# Fitting a nanobody to an Oligoflexus DUF2288 protein

The surface this nanobody covers spans helices, strands and loops of a DUF2288 family protein from Oligoflexus, mixing aromatic and aliphatic side chains with polar and charged ones.

Target sequence: MSQNPELELRPKLAAEVDIAPWSALVRHFAFGRVYVVRPPWDILDAALALHRDDKAAVQEAMTQKRLEQPHDEEVQAWVTTNANFDVLVISPFVLIQVQNDRQT

Starting nanobody: QVQLQESGGGLVQAGGSLRLSCAASGTISSSDLMGWYRQAPGKEREFVATIGGVGLINYADSVKGRFTISRDNAKNTVYLQMNSLKPEDTAVYYCAVSLRSSLDALYWGQGTQVTVSS

Predicted complex (target, then binder):
């Protein structure tokens, strides 16, 4: 049995990350399933925690605002700009992270 | 197939409380997303609260601190405890389930009327 399953899972999840504008995400937000990943977490950190059902890691991340529902003010800005996001679905949740052009 | 039945709606004075229940028939797991949504006349349906796996609970800003969502997985039932009700909370409240298997696998209840008088 693998002693380091995160090394196998993380590349698989990374290959599933997509890019989408807010207009493609708004229906998921209206349903209450969108979560924003904030630094120092990247979208894969969140995806791994959710995939592993790691309740303690998720609760800590929410307390520290590394994983949270989008705030109304920033959603309004995203509607105006039709911002683009890294997106990863860990059903029934949709994870998003604001793109950083320096990182592409 | 999932069928949803809401109950607990009614008329209540401002400042009062109501508890909505939504019983699901069919196979529901603790990993499925369950939630409450509401629609006032002439407005779009809006998110109120959701509860999912791994302890993810979300509330609309307008209800935070006043409403509490919970679920009883043994009964396949989700609840919405509504305290400190305001006339602005008047709406038809819908229960919904989103299955983990697909984001497009959505099931909706028929709705229950909540009316908050001033």
């Amino acid at each position: 049995m693998s002693q380091n399953p995160e090394l196998e899972l993380r590349p698989k999840l990374a290959a599933e990350v997509d890019i989408a504008p807010w207009s493609a995400l708004v229906r998921h937000f209206a349903f209450g399933r969108v979560y924003v990943v904030r630094p120092p977490w990247d979208i894969l950190d969140a995806a791994l925690a959710l995939h592993r059902d790691d309740k303690a890691a998720v609760q800590e991340a929410m307390t520290q605002k590394r994983l949270e529902q989008p705030h109304d003010e920033e959603v309004q800005a995203w509607v105006t700009t039709n911002a683009n996001f890294d997106v990863l679905v860990i059903s029934p949740f949709v994870l998003i992270q604001v793109q950083n052009d320096r990182q592409t | 197939q999932v069928q949803l039945q809401e109950s607990g709606g009614g008329l209540v004075q401002a400042g009062g409380s109501l508890r909505l229940s939504c019983a699901a028939s069919g196979t529901i797991s603790s990993s499925d997303l369950m939630g409450w949504y509401r629609q006032a006349p002439g407005k779009e349906r809006e998110f109120v609260a959701t509860i999912g796996g791994v302890g993810l609970i979300n509330y609309a800003d307008s209800v935070k601190g006043r409403f509490t969502i919970s679920r009883d997985n043994a009964k396949n039932t989700v609840y919405l405890q509504m305290n400190s009700l305001k006339p602005e909370d008047t709406a038809v409240y819908y229960c919904a389930v989103s299955l983990r298997s697909s984001l497009d696998a959505l099931y909706w209840g028929q709705g229950t009327q909540v009316t908050v008088s001033s």

Every structure and outcome here comes from comparing computed models, and none is measured. Numbering runs sequentially along each chain, without an antibody scheme. Each round makes substitutions in the binder's parent sequence, the best design so far.

## Round 1: L56F and L103Y

Binder L56, in CDR2, nestles against target Y35, V58, M62 and F93. L103, in CDR3, lies against target R33, V89, S91 and P92. Does L56F with L103Y retain, exceed or fall short of the parent's predicted binding?

It falls far short and is dropped. No reliable pose emerges, possibly because one or both rings are too bulky.

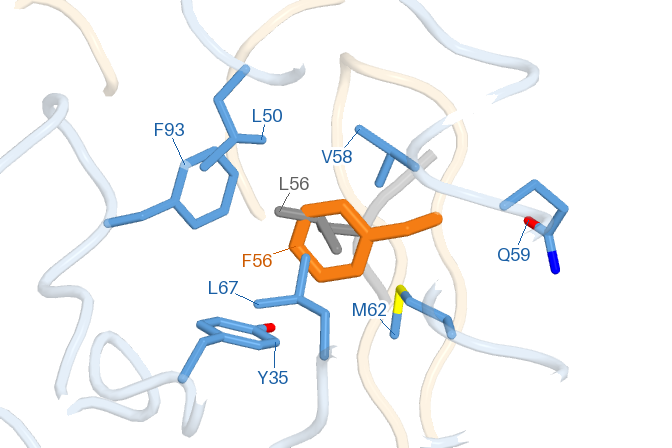
L56F near target Y35, V58, M62 and F93, with the old side chain gray, the new one orange and target residues blue. Dashes in these pictures mark polar contacts in a single prediction; the description keeps to bonds found in a majority of the models.

## Round 2: L56F and S101N

Binder L56 occupies that hydrophobic patch, while CDR3's S101 only grazes target S91. What is the predicted consequence of L56F with S101N?

Decline, and a large one. The binder cannot be placed with confidence. Phenylalanine is common to both losses, which makes it the likelier cause.

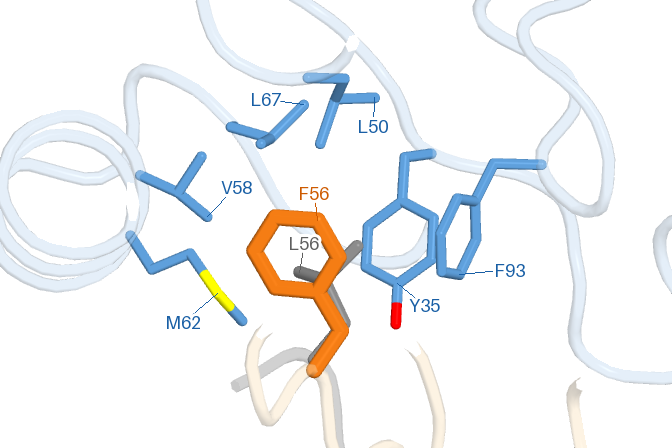
L56F overlaid on the earlier design's pose, near target Y35, M62 and F93.

## Round 3: S31Y and L56M

Binder S31, in CDR1, brushes target P92, and L56 meets the patch around target Y35. Do S31Y and L56M push predicted affinity up or down?

Down, with no dependable pose. The loss is milder than with phenylalanine, perhaps because methionine is flexible, although the accompanying substitutions differ too.

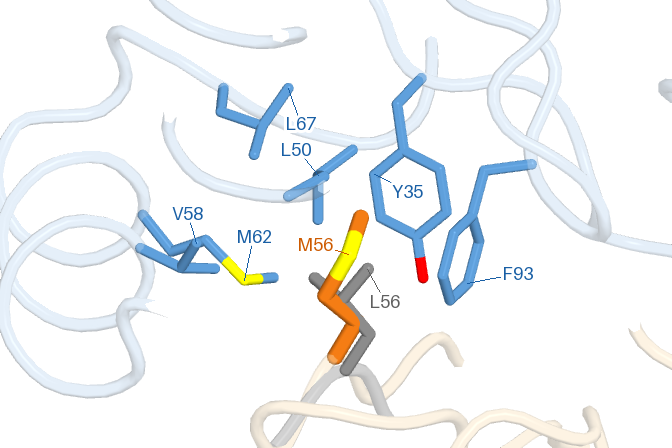
L56M among target Y35, V58, M62 and F93.

## Round 4: T50N and L56Y

In CDR2, T50 hydrogen-bonds to the backbone of target G32, and L56 fills the hydrophobic patch. If only predicted gains in binding merit the budget, does T50N with L56Y qualify?

It doesn't; predicted binding drops sharply. The pose is uncertain. Asparagine may miss threonine's bond, and tyrosine may crowd the patch.

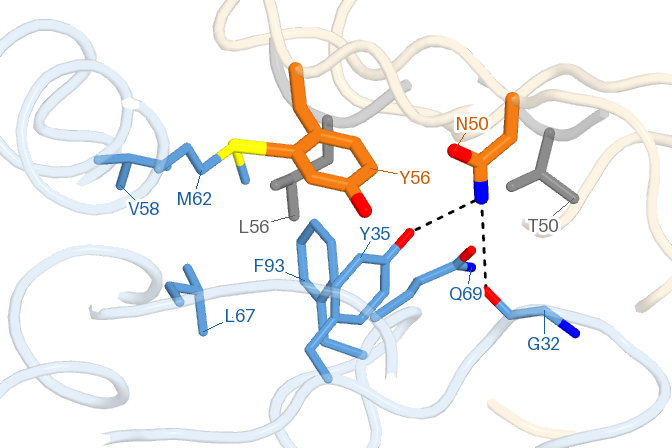
L56Y and T50N with target G32, Y35, M62 and F93.

## Round 5: N58L and R100K

CDR2's N58 hydrogen-bonds to target Y35 and the G32 backbone, and touches Q69. CDR3's R100 rests on target P92, its backbone bonded to S91. Is N58L with R100K a predicted improvement?

Yes, a large one, and it becomes the parent sequence. Binder L58 gives up both hydrogen bonds and lies against target G32, Y35 and Q69, while K100 keeps arginine's contacts. Nonpolar contact with the Y35 ring may be worth more than polar bonds that compete with water, though neither substitution is tested alone.

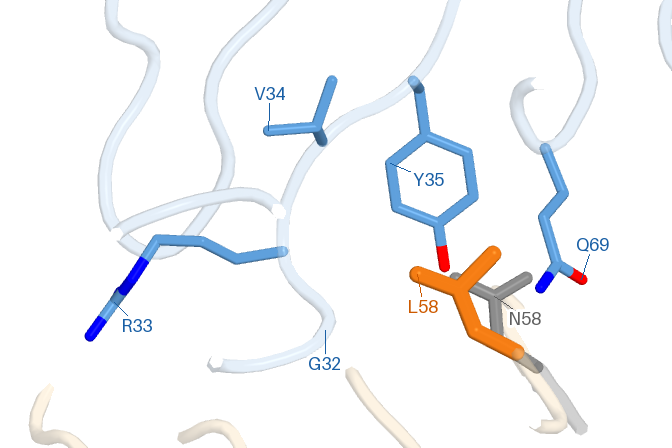
N58L beside target G32, Y35 and Q69.

## Round 6: G55M and L99N

CDR2's G55 skims target M62, and CDR3's L99 skims target S91 and P92. Does G55M with L99N match, beat or trail the parent's modelled binding?

It trails badly. Both new residues make only glancing contact, while binder A96 and S98 lose their packing against target F31, and K100 against target P92. The loops may have shifted.

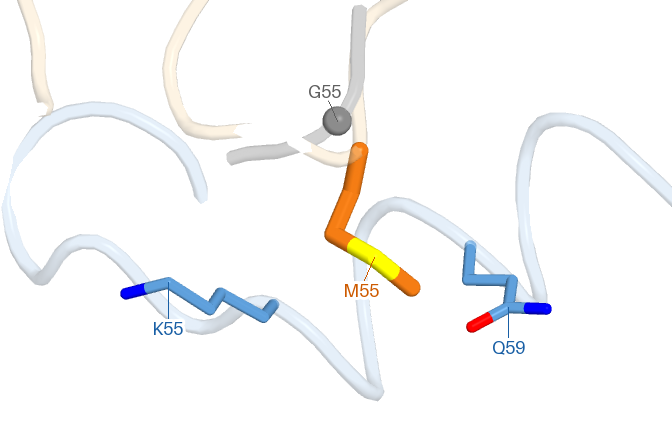
G55M near target K55 and Q59.

## Round 7: T50P and I57M

Binder T50 touches target G32 and bonds to its backbone, while CDR2's I57 hardly reaches target Y35. What verdict describes the predicted effect of T50P with I57M?

Decline, a steep one, leaving no trustworthy pose. Proline lacks threonine's hydroxyl and may also distort the binder's strand.

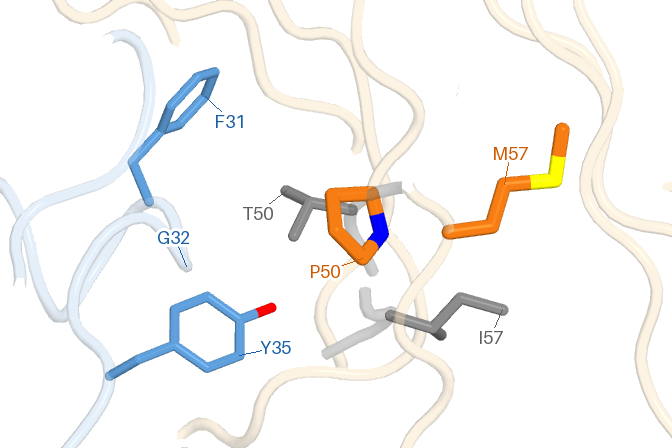
T50P and I57M with target F31, G32 and Y35.

## Round 8: S102K and L106K

In CDR3, S102 grazes target S91 and L106 presses against target F31. Which way do S102K and L106K move the expected affinity?

Far down, and the pose is unresolved. L106 belongs to a largely nonpolar cradle around the target's F31 ring, where a charge would probably be costly.

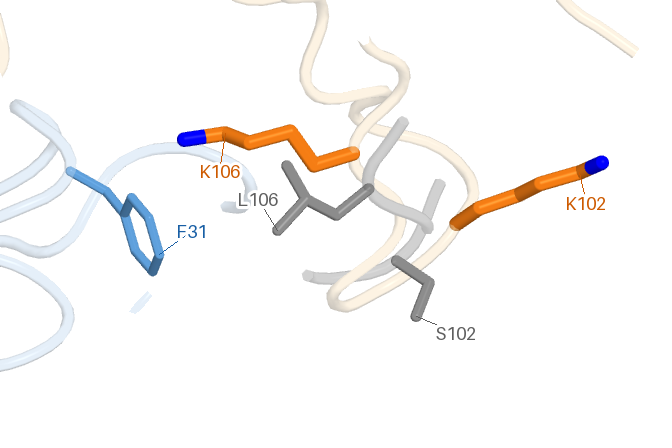
L106K and S102K with target F31.

## Round 9: S31K and L99T

Binder S31 lightly touches target P92, and L99 brushes target S91 and P92. Does S31K with L99T earn a place in a budget reserved for stronger predicted binders?

It doesn't; computed binding falls a long way. Binder K31 reaches target D53, but K100 loses its packing on target P92. That loss accompanies both replacements of L99, suggesting that this leucine helps shape CDR3.

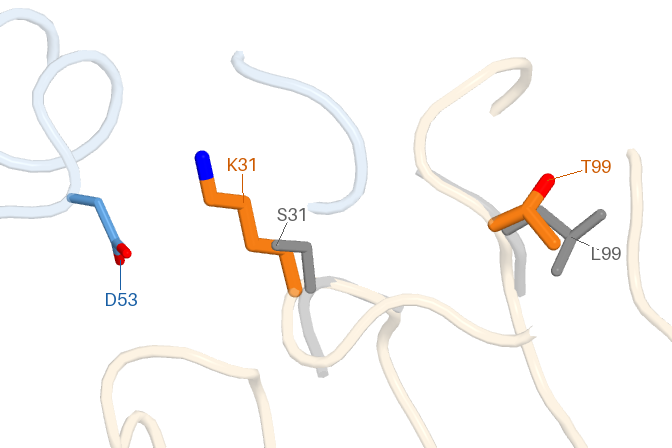
S31K and L99T with target D53.

## Round 10: G55K and L56P

Binder G55 just reaches target M62, beside L56 in the hydrophobic patch. Do G55K and L56P improve on the parent's predicted binding?

No, they are a long step backward, with no convincing pose. Replacing flexible glycine and adding rigid proline next door could reshape CDR2.

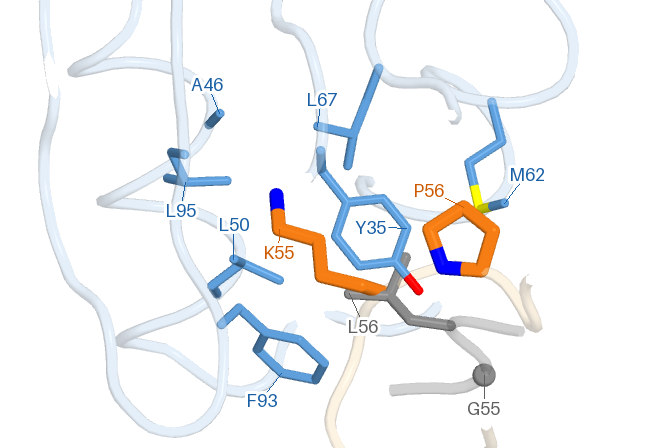
L56P and G55K overlaid on the earlier design's pose, near target Y35, M62 and F93.

## Round 11: T50F and L58T

Binder T50 bonds to the target's G32 backbone, and L58 covers target G32, Y35 and Q69. Does T50F with L58T retain, exceed or fall short of the parent's computed binding?

It falls far short, and its placement is uncertain. Phenylalanine cannot make threonine's side-chain bond and may not fit, while threonine at 58 offers less nonpolar surface.

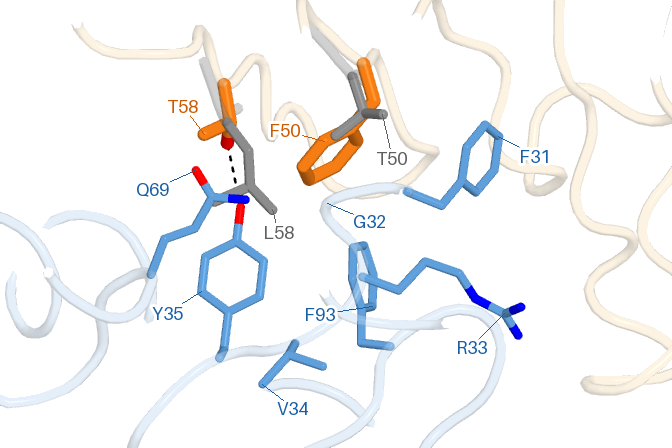
L58T and T50F around target G32, Y35 and Q69.

## Round 12: Y59F and S102P

CDR2's Y59 makes a backbone hydrogen bond to target Q69, and binder S102 skims target S91. What do Y59F and S102P do to predicted binding?

Weaken it, severely. No firm pose results. Phenylalanine could keep a backbone bond, so a proline-distorted CDR3 is plausible, but the contacts do not settle it.

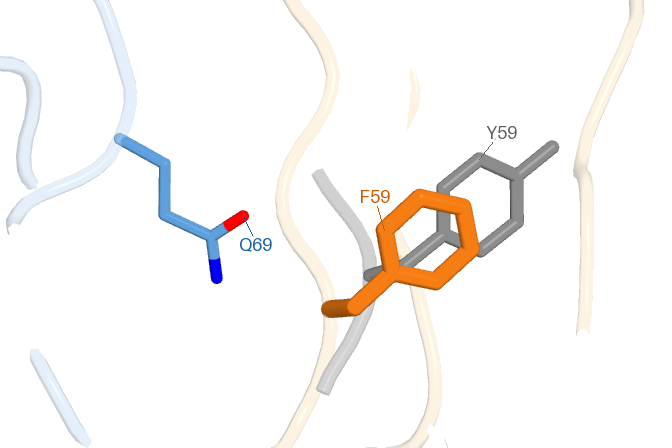
Y59F beside target Q69.

## Round 13: S31A and L56D

Binder S31 grazes target P92, while L56 sits among target Y35, V58, M62 and F93. Do S31A and L56D raise or lower modelled affinity?

They lower it greatly, with no reliable pose. Burying aspartate's charge in a greasy patch is the likely penalty.

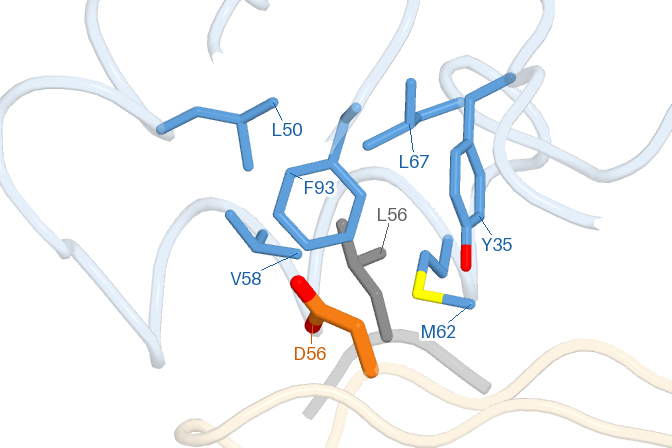
L56D overlaid on the earlier design's pose, near target Y35, V58 and F93.

## Round 14: V54K and L103Y

CDR2's V54 contacts target D53 and V58, and binder L103 meets target R33, V89, S91 and P92. With funds only for predicted gains, does V54K with L103Y qualify?

It doesn't; expected binding plunges, and the pose is doubtful. Any attraction between lysine and target D53 is apparently insufficient. Tyrosine at 103 features in a second large loss, hinting at limited room.

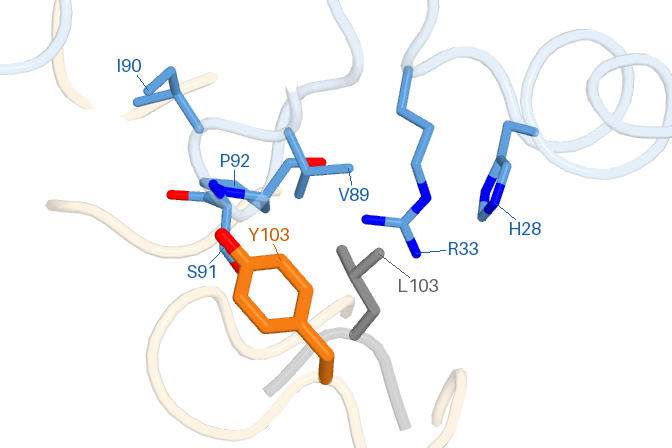
L103Y overlaid on the earlier design's pose, near target R33, V89 and P92.

## Round 15: V54L and L103I

Binder V54 leans on target D53 and V58, and L103 on target R33, V89, S91 and P92. Is V54L with L103I an improvement in predicted binding?

Yes, and it becomes the parent sequence. L54 adds contacts with target L50 and K55, plus a backbone hydrogen bond to Q59. I103 keeps target R33 and V89 and trades P92 for H28. Both I103 and binder L99 gain backbone bonds to target S91. Modest aliphatic reshaping seems to tighten the fit, with credit going to the pair.

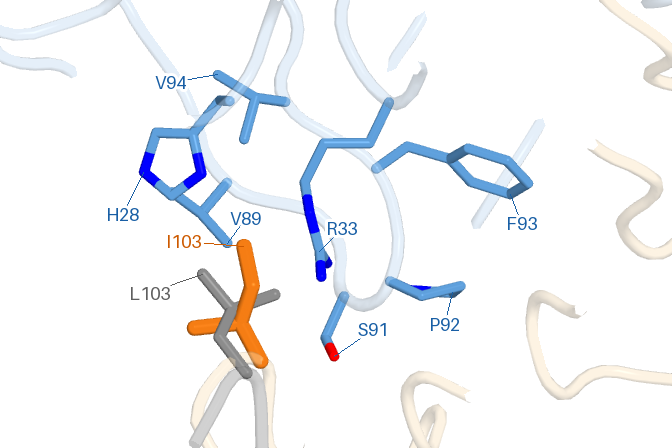
L103I among target H28, R33, V89 and S91.

## Round 16: L58N and I103L

Binder L58 covers target G32, Y35 and Q69, while I103 touches target H28, R33 and V89 and bonds to S91. Do the reversions L58N and I103L keep, surpass or fall below the parent's predicted binding?

They fall below it. Both restored residues recover their original contacts, but binder positions 99 and 103 lose their backbone bonds to target S91. At least one of L58 and I103 therefore appears to contribute.

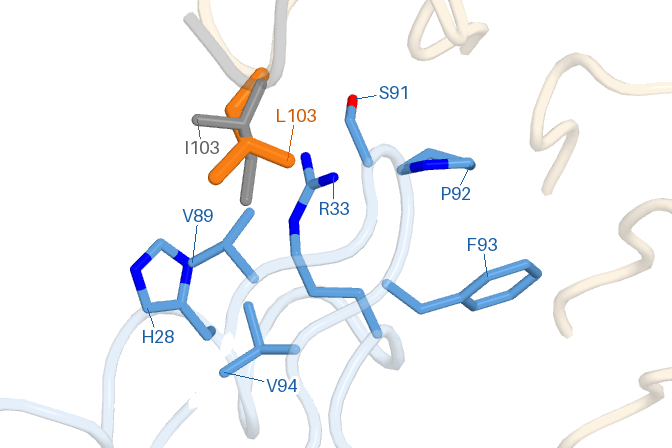
I103L among target H28, R33, S91 and P92.

## Round 17: L56Y and Y59P

Binder L56 fills the hydrophobic patch, and Y59 bonds through its backbone to target Q69. Which word sums up the predicted effect of L56Y with Y59P?

Decline, by a wide margin, with no credible pose. Tyrosine may overfill the patch, and proline, lacking a backbone NH, may disturb that bond.

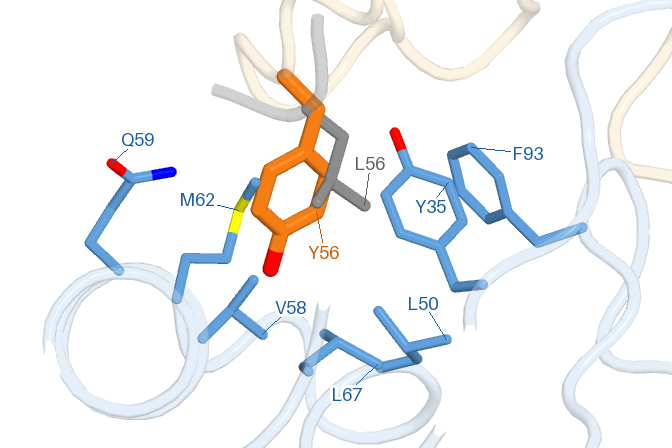
L56Y overlaid on the earlier design's pose, near target Y35, V58, M62 and F93.

## Which design comes out ahead?

The round 15 design, carrying V54L, N58L, R100K and L103I, is predicted to bind far better than the start. Its interface is modelled confidently and includes a salt bridge from binder K100 to target D53.

Final nanobody: QVQLQESGGGLVQAGGSLRLSCAASGTISSSDLMGWYRQAPGKEREFVATIGGLGLILYADSVKGRFTISRDNAKNTVYLQMNSLKPEDTAVYYCAVSLKSSIDALYWGQGTQVTVSS

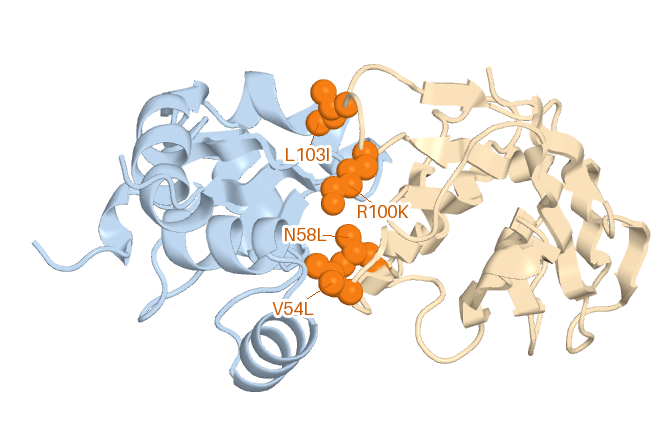
The whole final complex, target pale blue and binder pale orange, with side chains that differ from the start as orange spheres.

## What does this target want from a binder?

The predictions favor a mostly nonpolar cradle for target F31, built from binder L33, Y37, F47, A96, S98, L106 and W108. In CDR2, they favor leucines at 54, 56 and 58 across the surface around target V58 and Y35, with threonine at 50 bonding to the target's G32 backbone. In CDR3, they favor isoleucine at 103 and lysine at 100, with backbone bonds to target S91.

They disfavor variants with aromatic rings at binder positions 50, 56 or 103, charges at 54, 56 or 106, new prolines in CDR2 or CDR3, or replacements of G55 and L99. Because substitutions always come in pairs here, each single-position preference remains an inference.